An arginine set in a strand is the most distinctive feature of this site, and most of the other residues around it are uncharged or acidic. It belongs to a NIPSNAP domain-containing protein from Chloroflexota, and the binder is a nanobody. Everything said here about structure and binding comes from computation; nothing was measured at the bench.

Target sequence: MFLIRRSFKIQQGKAREAAEIITQIGRGYESLDQRRPVRVYLSGTTVPGPADTVYMEWTEEALMSAYREGNEAPDWLLDLFGKLEKIQISTEIEFFEMYSGQ

Starting nanobody sequence: QVQLVESGGGSVQAGGSLRLSCAASGSTSSLDLMGWFRQAPGKEREGVAALYVSNGPPYYADSVKGRFTVSLDNAKNTVYLQMNSLKPEDTALYYCAAVRNGDLVGFDKKRIDYWGQGTQVTVSA

Here is the predicted structure of the unmutated complex.
Amino acid sequence: MFLIRRSFKIQQGKAREAAEIITQIGRGYESLDQRRPVRVYLSGTTVPGPADTVYMEWTEEALMSAYREGNEAPDWLLDLFGKLEKIQISTEIEFFEMYSGQ
Amino acid sequence: QVQLVESGGGSVQAGGSLRLSCAASGSTSSLDLMGWFRQAPGKEREGVAALYVSNGPPYYADSVKGRFTVSLDNAKNTVYLQMNSLKPEDTALYYCAAVRNGDLVGFDKKRIDYWGQGTQVTVSA
């Protein structure tokens, strides 16, 4: 079991707007069976942590190839990514092997 | 706006090695996946190798697995392709490619955001 985390550095003051878009993206992935349940996190507003940062996490049983067939996106999902890109500064992805004591 | 510039192509005998480089410049912090495609004469452009810019595992086409290694030097914004045990069928024009939103679109030639101009690799028998 692997945990995948994508972090988004967002323009100042727009983290909640980004979180709403990222949540819609996550629900989109779930509705297309392209990801397991997605969780979205904020920090640096009501809890300690990096300001203007949003995280999206999910789990997978195996890491899929970047060349994988069927990783196609309908226009409505591409539109959500387009909205996010207008307020996103940068993004990173991290991969973790989940430790057996879950 | 990202520019990709390849280098390191050339001619080599079968069994030899080459190292390709692709220097990225401009707004590179938005890049998600980088890698290499190749196009042999009379064939379609095909994926060779790719990696996530931020710390992901590399991916390889089956035909190059175990012979080619893709890597990234973040300090130089440069992706490399180390090609070992070269075969005549590796003869092609090699293109650097980069993608934003790699989770969504993958490393599909139809969805590449930025292409380099290509560097020729020729492997003689």
């Amino acid at each position: 079991m692997f945990l995948i985390r994508r972090s988004f550095k967002i323009q100042q003051g727009k983290a909640r707007e980004a979180a709403e878009i990222i949540t819609q993206i996550g629900r989109g992935y779930e509705s297309l069976d392209q990801r397991r349940p997605v969780r979205v996190y904020l920090s640096g507003t009501t809890v300690p942590g990096p300001a203007d940062t949003v995280y999206m996490e999910w789990t997978e049983e195996a890491l899929m190839s970047a060349y994988r067939e069927g990783n196609e996106a309908p226009d409505w999902l591409l539109d959500l990514f387009g909205k996010l890109e207008k307020i996103q500064i940068s993004t990173e992805i991290e991969f973790f092997e989940m430790y057996s004591g879950q | 706006q990202v520019q990709l510039v390849e280098s390191g192509g050339g001619s080599v005998q079968a069994g030899g090695s080459l190292r390709l480089s692709c220097a990225a410049s401009g707004s590179t912090s938005s890049l998600d996946l980088m890698g290499w495609f190749r196009q042999a004469p009379g064939k379609e452009r095909e994926g060779v190798a790719a990696l996530y810019v931020s710390n992901g595992p590399p991916y390889y086409a089956d035909s190059v697995k175990g012979r080619f290694t893709v890597s990234l030097d973040n300090a130089k914004n440069t992706v490399y392709l180390q090609m070992n045990s070269l075969k005549p069928e590796d003869t092609a024009l090699y293109y650097c490619a980069a993608v934003r939103n790699g989770d969504l679109v993958g490393f599909d030639k139809k969805r590449i955001d930025y292409w380099g101009q290509g560097t020729q690799v020729t492997v003689s028998a």

Residues are numbered sequentially along each chain, not by an antibody scheme. The strand arginine is the target's R6. Nearby strands offer T91, E92, I93 and F95; helices offer Y29, D75, L78, F81 and E85; loops add R35, A66 and Y67. The starting nanobody has no confidently modelled way of docking here. Each round swaps one or more binder residues in the working design, meaning the best one so far.

## Round 1: positions 32 and 57

Problem: The working design is the starting nanobody. Two swaps are made together: D to Y at position 32 in CDR1, and P to F at position 57 in CDR2. What might two aromatic rings do?

Solution: The new version is a far better predicted binder, and both swaps are carried forward. With no trustworthy earlier pose, old contacts can't be compared. Now Y32 hydrogen-bonds to the target's R6 and lies against R6, T91, E92 and I93, while F57 has no steady contact. Tyrosine probably suits this patch because it offers both a ring and a polar group, but the pair can't be separated.

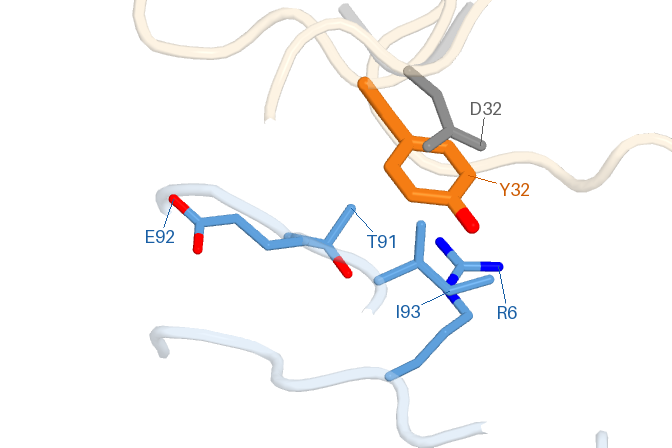
Close-up of D32Y, with the old side chain in gray, the new one in orange and target residues R6, T91, E92 and I93 in blue. Only one of the repeated predictions is pictured each time, with dashes for its possible hydrogen bonds; only those that persist from model to model count as bonds in the text.

## Round 2: positions 100 and 108

Problem: In CDR3, R becomes D at position 100 and D becomes A at position 108. Does the charge at 100 matter?

Solution: The calculation strongly disfavors this pair, so the working design stays. There, R100 forms a salt bridge with the target's E85, rests against it, and hydrogen-bonds with Q88 through both backbone and side chain. D108 touches nothing steadily. The variant has no reliable pose. A likely reason is that D100 would set a negative charge near negative E85.

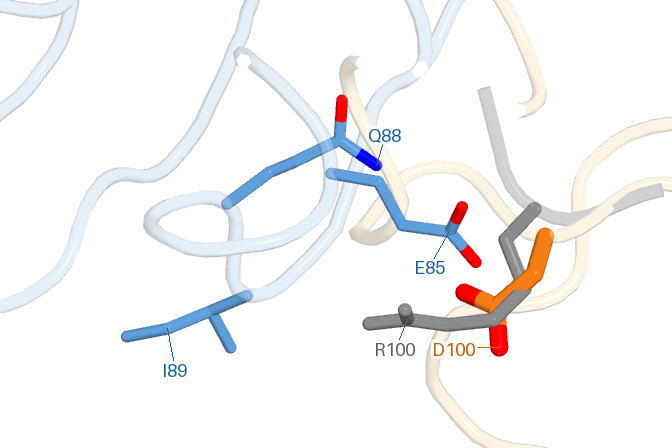
Close-up of R100D, modelled onto the earlier design's pose, with target residues E85, Q88 and I89.

## Round 3: position 111

Problem: One swap, R to F at position 111 in CDR3, trades a long charged side chain for a ring. Gain, loss or neither?

Solution: Neither: the two versions are about equal as predicted binders, and the working design keeps R111. R111 lies along the target's L78 and F81; F111 covers the same two and adds A73. Both side chains can probably cover this greasy patch.

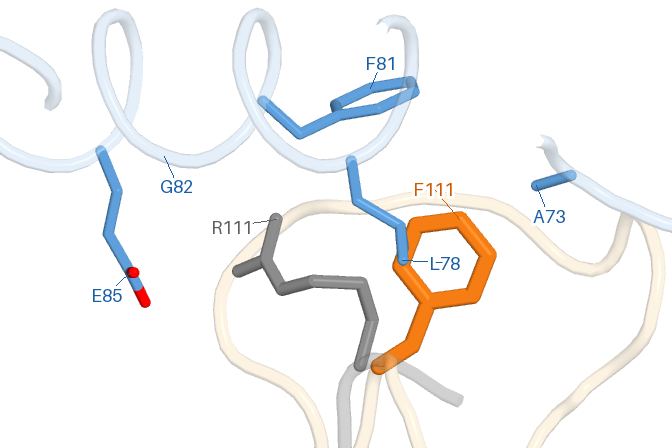
Close-up of R111F, with target residues A73, L78, F81, G82 and E85.

## Round 4: positions 32 and 55

Problem: Y becomes R at position 32 in CDR1, and N becomes Y at position 55 in CDR2. Can an arginine do a tyrosine's work?

Solution: This is a far poorer predicted binder, and neither swap is kept. Y32 holds R6 and covers T91, E92 and I93, while N55 uses its side chain to hydrogen-bond to the backbone of I93. The variant gives no dependable pose to compare. Losing the ring at 32 may hurt, but the larger residue at 55 could be equally responsible.

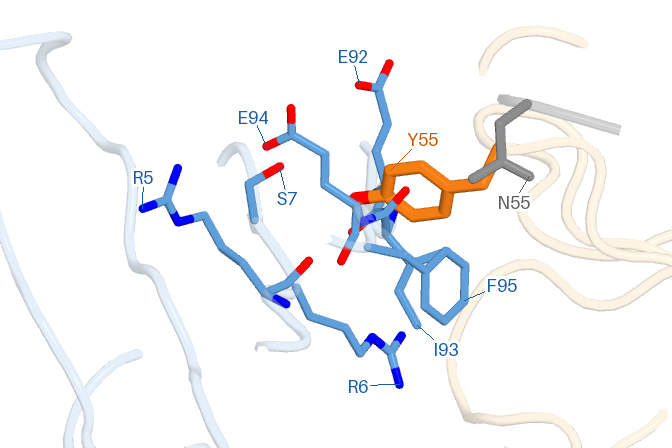
Close-up of N55Y, modelled onto the earlier design's pose, with target residues R5, R6, S7, E92, I93, E94 and F95.

## Round 5: positions 100, 101, 103 and 105

Problem: Four CDR3 swaps arrive at once: R to Y at 100, N to T at 101, D to G at 103 and V to P at 105. How much can one loop absorb?

Solution: The calculation disfavors the set by a wide margin, and the working design is unchanged. D103 had salt bridges to R6 and R35 and a hydrogen bond to Y29; G103 makes only fleeting contact. Y100 still rests on E85 but loses the salt bridge and the Q88 bonds. T101 still touches F81 without bonding to its backbone. P105 trades contact with Y29 and N71 for backbone hydrogen bonds to R68 and N71. Elsewhere, Y32 loses its bond to R6. Glycine has no charge to offer two arginines, a plausible cause among four.

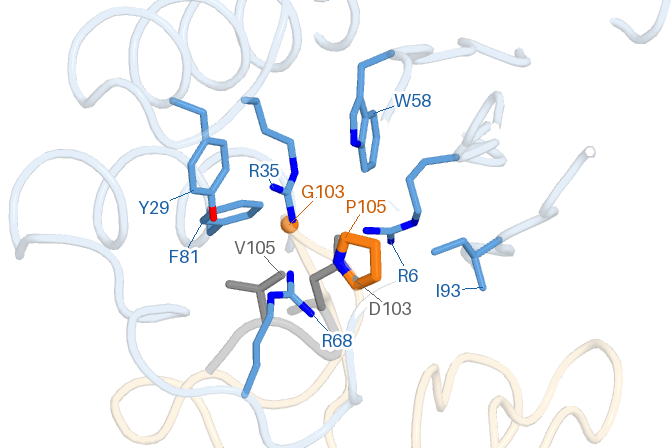
Close-up of V105P and D103G, with the old binder laid onto the new pose and target residues R6, Y29, R35, W58, R68, F81 and I93.

## Round 6: positions 55 and 57

Problem: Two CDR2 swaps come together: N to H at position 55 and F to V at position 57. Would a different polar group and a smaller greasy one serve?

Solution: They make a far poorer predicted binder, so N55 and F57 remain. N55 hydrogen-bonds to the backbone of I93, whereas F57 has no steady contact in the working design. The variant's pose is unreliable, and the contacts can't say which swap does the harm.

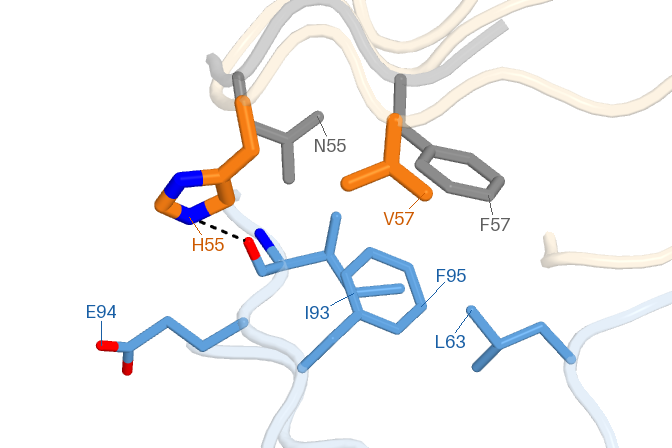
Close-up of N55H and F57V, with target residues L63, I93, E94 and F95.

## Round 7: position 102

Problem: A single swap puts D in place of G at position 102 in CDR3. Might a negative charge be welcome in a loop that meets R6?

Solution: No; the calculation disfavors it heavily, and G102 stays. The glycine's backbone hydrogen-bonds to R6, and no confident arrangement replaces that. With only one swap, the penalty belongs to it. Perhaps there is little room for a side chain here.

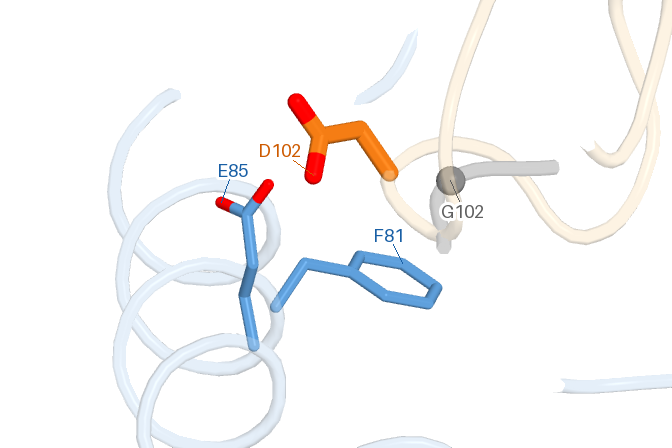
Close-up of G102D, with target residues F81 and E85.

## Round 8: position 59

Problem: Y becomes Q at position 59 in CDR2. A ring is exchanged for a flexible polar chain. Which is preferred?

Solution: Glutamine gives a better predicted binder and joins the working design. Y59 lay against the target's Y67. Q59 still does, also touches A66, and adds a side-chain hydrogen bond to A66's backbone. This comes despite losing the A50 backbone bond to Y67 and the D103 salt bridge to R6. The amide's polarity probably helps.

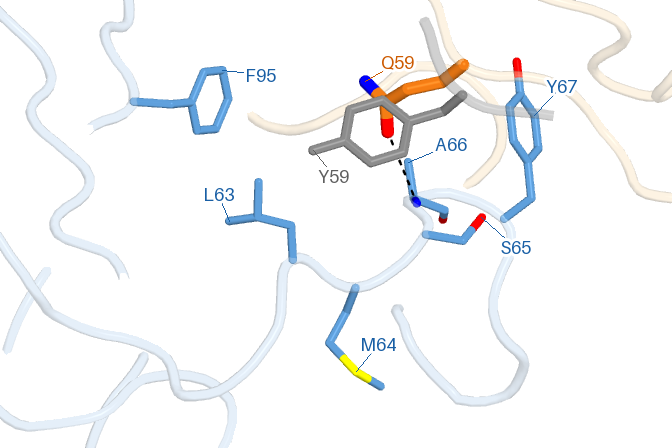
Close-up of Y59Q, with target residues L63, M64, S65, A66, Y67 and F95.

## Round 9: positions 106 and 113

Problem: Two CDR3 swaps shift charge: G to R at position 106 and D to N at position 113. Does the site reward less negative charge on the binder?

Solution: The pair is favored by the calculation, and both swaps are carried forward. G106 had no steady contact; R106 forms a salt bridge with the target's E69. D113 sat near E85, like charge facing like; N113 hydrogen-bonds to it instead. D103 loses its bond to Y29. Relief of repulsion and a new attraction both fit, but their shares are unknown.

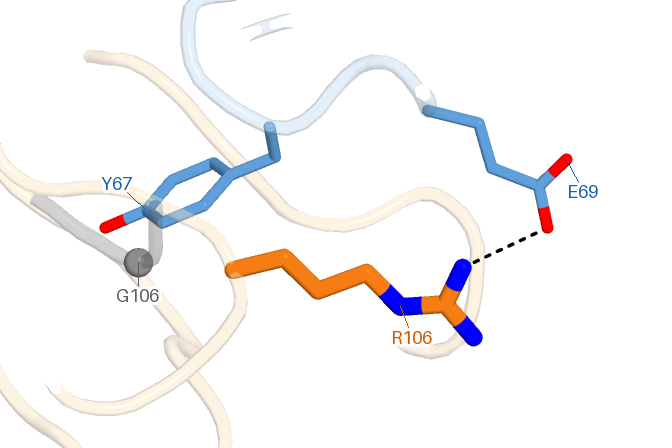
Close-up of G106R, with target residues Y67 and E69.

## Round 10: positions 29, 55, 101 and 107

Problem: Four swaps span three loops: S to I at 29 in CDR1, N to F at 55 in CDR2, and N to D at 101 with F to N at 107 in CDR3. Which contacts are at stake?

Solution: The result is a far poorer predicted binder, and none is kept. At stake were N55's bond to the backbone of I93 and N101's several contacts: a backbone bond to R6, a side-chain bond to the backbone of F81, and packing on F81 and Q88. S29 only grazed S90, and F107 had no steady contact. The variant has no clear pose, so the blame can't be divided.

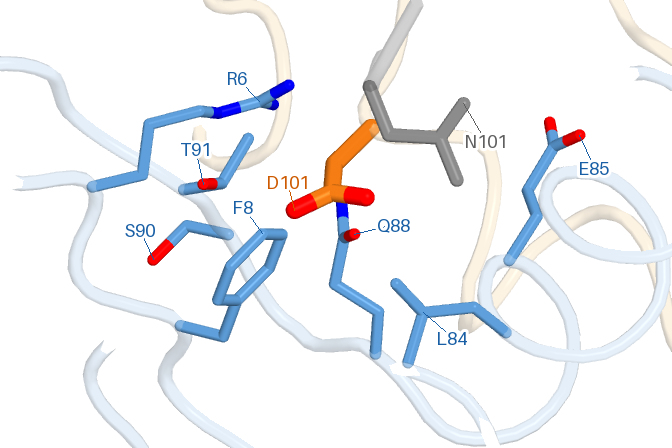
Close-up of N101D, modelled onto the earlier design's pose, with target residues R6, F8, L84, E85, Q88, S90 and T91.

## Round 11: positions 59 and 113

Problem: Q becomes L at position 59 in CDR2, and N becomes Y at position 113 in CDR3. What if two polar side chains go?

Solution: The pair is a poorer predicted binder, and the working design stands. L59 keeps contact with Y67 but loses A66, and Y113 loses N113's bond to E85. R100's salt bridge to E85 also disappears. New contacts from A61 to Y67 and V105 to A66 don't make up for this. Leucine's side chain can't hydrogen-bond, which may be part of the cost.

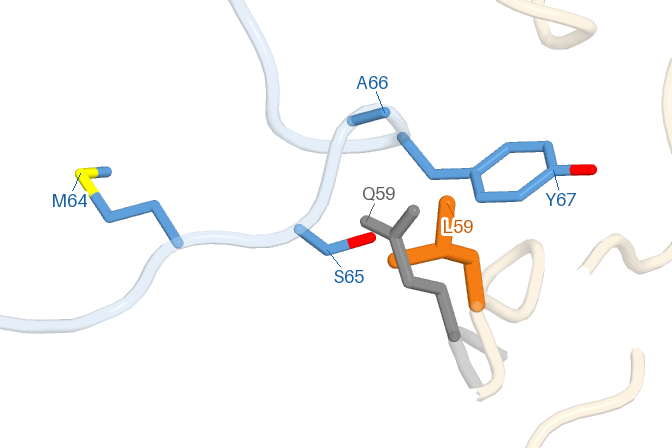
Close-up of Q59L, with target residues M64, S65, A66 and Y67.

## Round 12: positions 32 and 101

Problem: Y becomes E at position 32 in CDR1, and N becomes T at position 101 in CDR3. Can a negative charge facing R6 replace a ring?

Solution: The calculation disfavors the pair by a large margin, and neither swap is kept. E32 does form a salt bridge with R6, but it touches only T91 besides, giving up E92 and I93. T101 still covers F81 and Q88 and bonds to Q88, though it loses N101's backbone bond to R6. The lost ring surface may outweigh the gained charge pair.

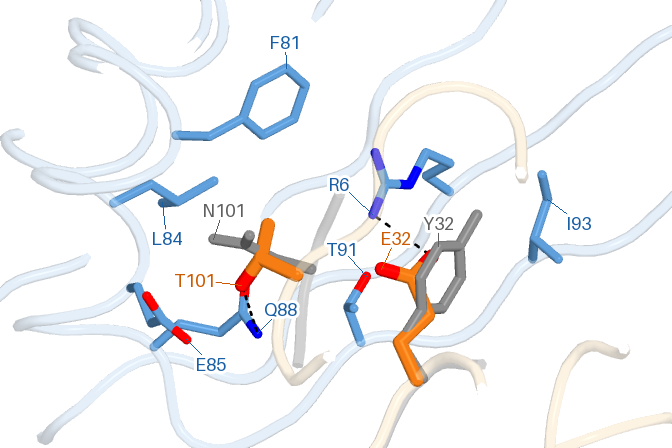
Close-up of N101T and Y32E, with target residues R6, F81, L84, E85, Q88, T91 and I93.

## Round 13: positions 28, 99, 100 and 101

Problem: Four swaps: T to I at 28 in CDR1, then V to I at 99, R to L at 100 and N to T at 101 in CDR3. Can the loop do without R100's charge?

Solution: It can, in this company: the set is a better predicted binder and becomes the working design. L100 gives up the salt bridge to E85 but still rests on it and keeps the backbone bond to Q88. T101 keeps its backbone bond to R6, touches F81, L84 and Q88, and bonds to Q88. D103 regains R6 and Y29, and L104 reaches Y67. Positions 28 and 99 have no steady contact before or after. Threonine's mix of polar and greasy character may suit its spot, but credit stays shared.

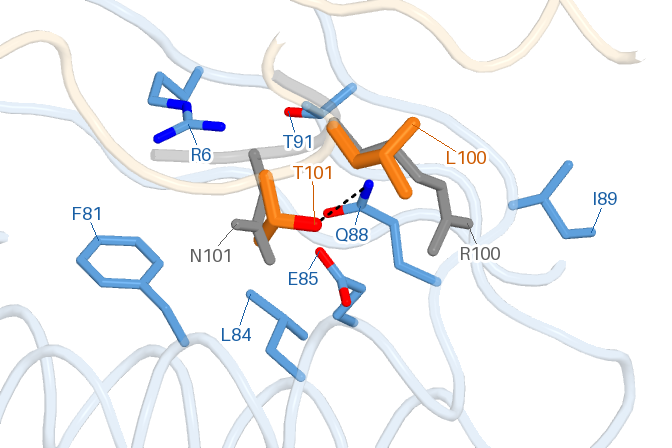
Close-up of N101T and R100L, with target residues R6, F81, L84, E85, Q88, I89 and T91.

## Round 14: positions 59 and 106

Problem: Q becomes H at position 59 in CDR2, and R becomes L at position 106 in CDR3. Is any hydrogen-bonding group enough at 59?

Solution: This pair is a far poorer predicted binder and is dropped. Yet H59 keeps the bond to A66's backbone and touches S65, A66 and Y67. L106 loses R106's contact with Y67, and T101 loses its backbone bond to R6 and its packing on L84 and Q88. These losses point the right way, but don't fully explain so large a drop.

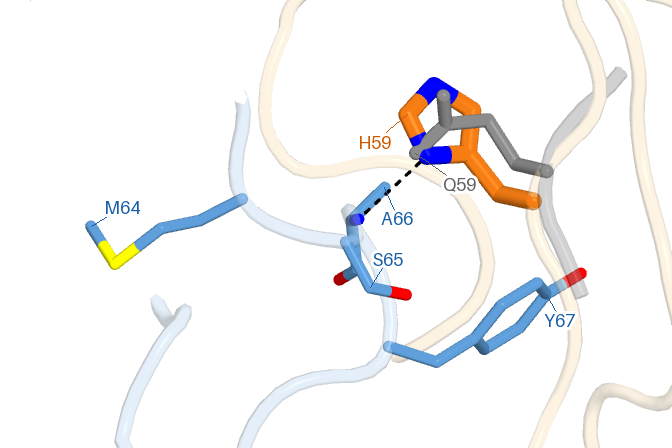
Close-up of Q59H, with target residues M64, S65, A66 and Y67.

## Round 15: positions 100 and 104

Problem: Two CDR3 swaps exchange greasy for greasy: L to F at position 100 and L to I at position 104. Does shape matter?

Solution: The pair is disfavored, though less severely than many, and both leucines stay. F100 repeats L100's contacts with E85 and Q88, and I104 repeats L104's with A66 and Y67. The notable loss is elsewhere: D103's salt bridge to R6. That may contribute, but the contacts leave much unexplained.

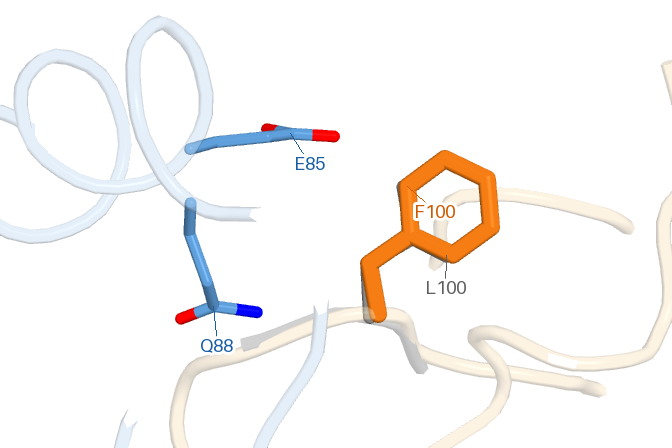
Close-up of L100F, with target residues E85 and Q88.

## Round 16: positions 103 and 113

Problem: In CDR3, D becomes L at position 103 and N becomes Y at position 113. What happens when a charge is traded for grease?

Solution: A far poorer predicted binder results, and the working design holds. D103 had salt bridges to R6 and R35 and a bond to Y29; L103 only touches Y29 and A73. Y113 again lacks N113's bond to E85, and T101 loses its backbone bond to R6. Leucine can't answer the two arginines' charge, a likely part of the cost.

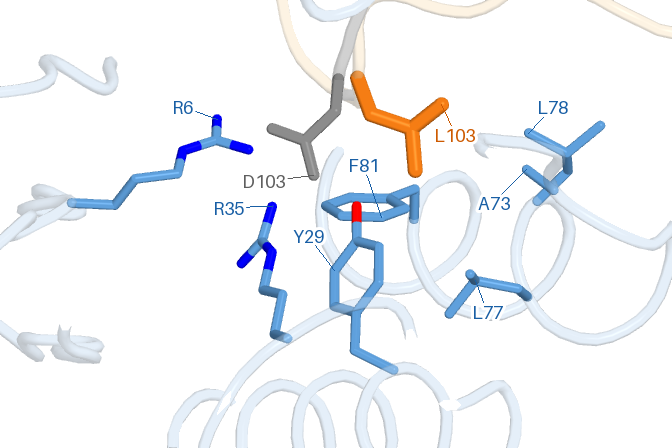
Close-up of D103L, with target residues R6, Y29, R35, A73, L77, L78 and F81.

## Round 17: positions 52 and 111

Problem: Y becomes N at position 52 in CDR2, and R becomes K at position 111 in CDR3. Which matters more, a ring or the kind of positive charge?

Solution: The calculation can't say which, but it strongly disfavors the pair, and neither is kept. Y52 covers the target's I93 and F95, and R111 covers L78 and F81. The variant has no settled pose. Asparagine is small and polar, so it probably covers the greasy strand patch less well.

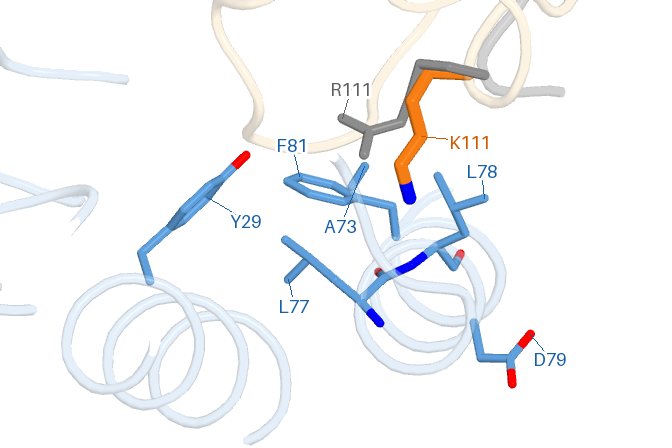
Close-up of R111K, modelled onto the earlier design's pose, with target residues Y29, A73, L77, L78, D79 and F81.

## The design that leads

The working design from round 13 is the overall best, a far better predicted binder than the start, with a confidently modelled interface.

Final nanobody sequence: QVQLVESGGGSVQAGGSLRLSCAASGSISSLYLMGWFRQAPGKEREGVAALYVSNGFPQYADSVKGRFTVSLDNAKNTVYLQMNSLKPEDTALYYCAAILTGDLVRFDKKRINYWGQGTQVTVSA

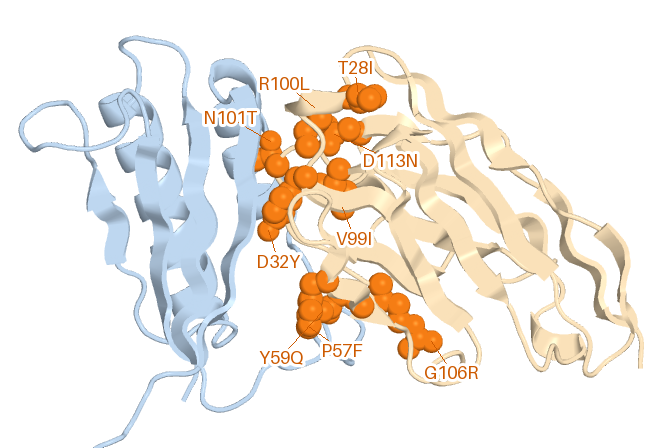
The whole final complex, with the target in pale blue, the binder in pale orange and side chains that differ from the start as orange spheres.

## What this target wants from a binder

The predictions favor a negative charge at position 103, facing R6 and R35; glycine and leucine there both appear in much poorer sets. They favor tyrosine at 32, where its ring covers the strands beside R6. Arginine and glutamate both fare badly there, though always with a partner swap.

In CDR2, Y52 covers I93 and F95, and small N55 bonds to the backbone of I93. Tyrosine, histidine and phenylalanine at 55 all sit in losing sets, so bulk is best avoided there, with some doubt. Glutamine at 59 has the clearest support, since it improves the prediction on its own.

In CDR3, glycine at 102 should stay. Position 100 accepts arginine or leucine, but a negative charge beside E85 is a poor bet. Threonine at 101 suits the final setting, though it also appears in losing sets. Asparagine at 113 bonds to E85, where aspartate would face like charge and tyrosine finds no steady contact. Position 111 needs cover for L78 and F81, and arginine or phenylalanine serves about equally. K110, never swapped, pairs with D75 and looks worth keeping.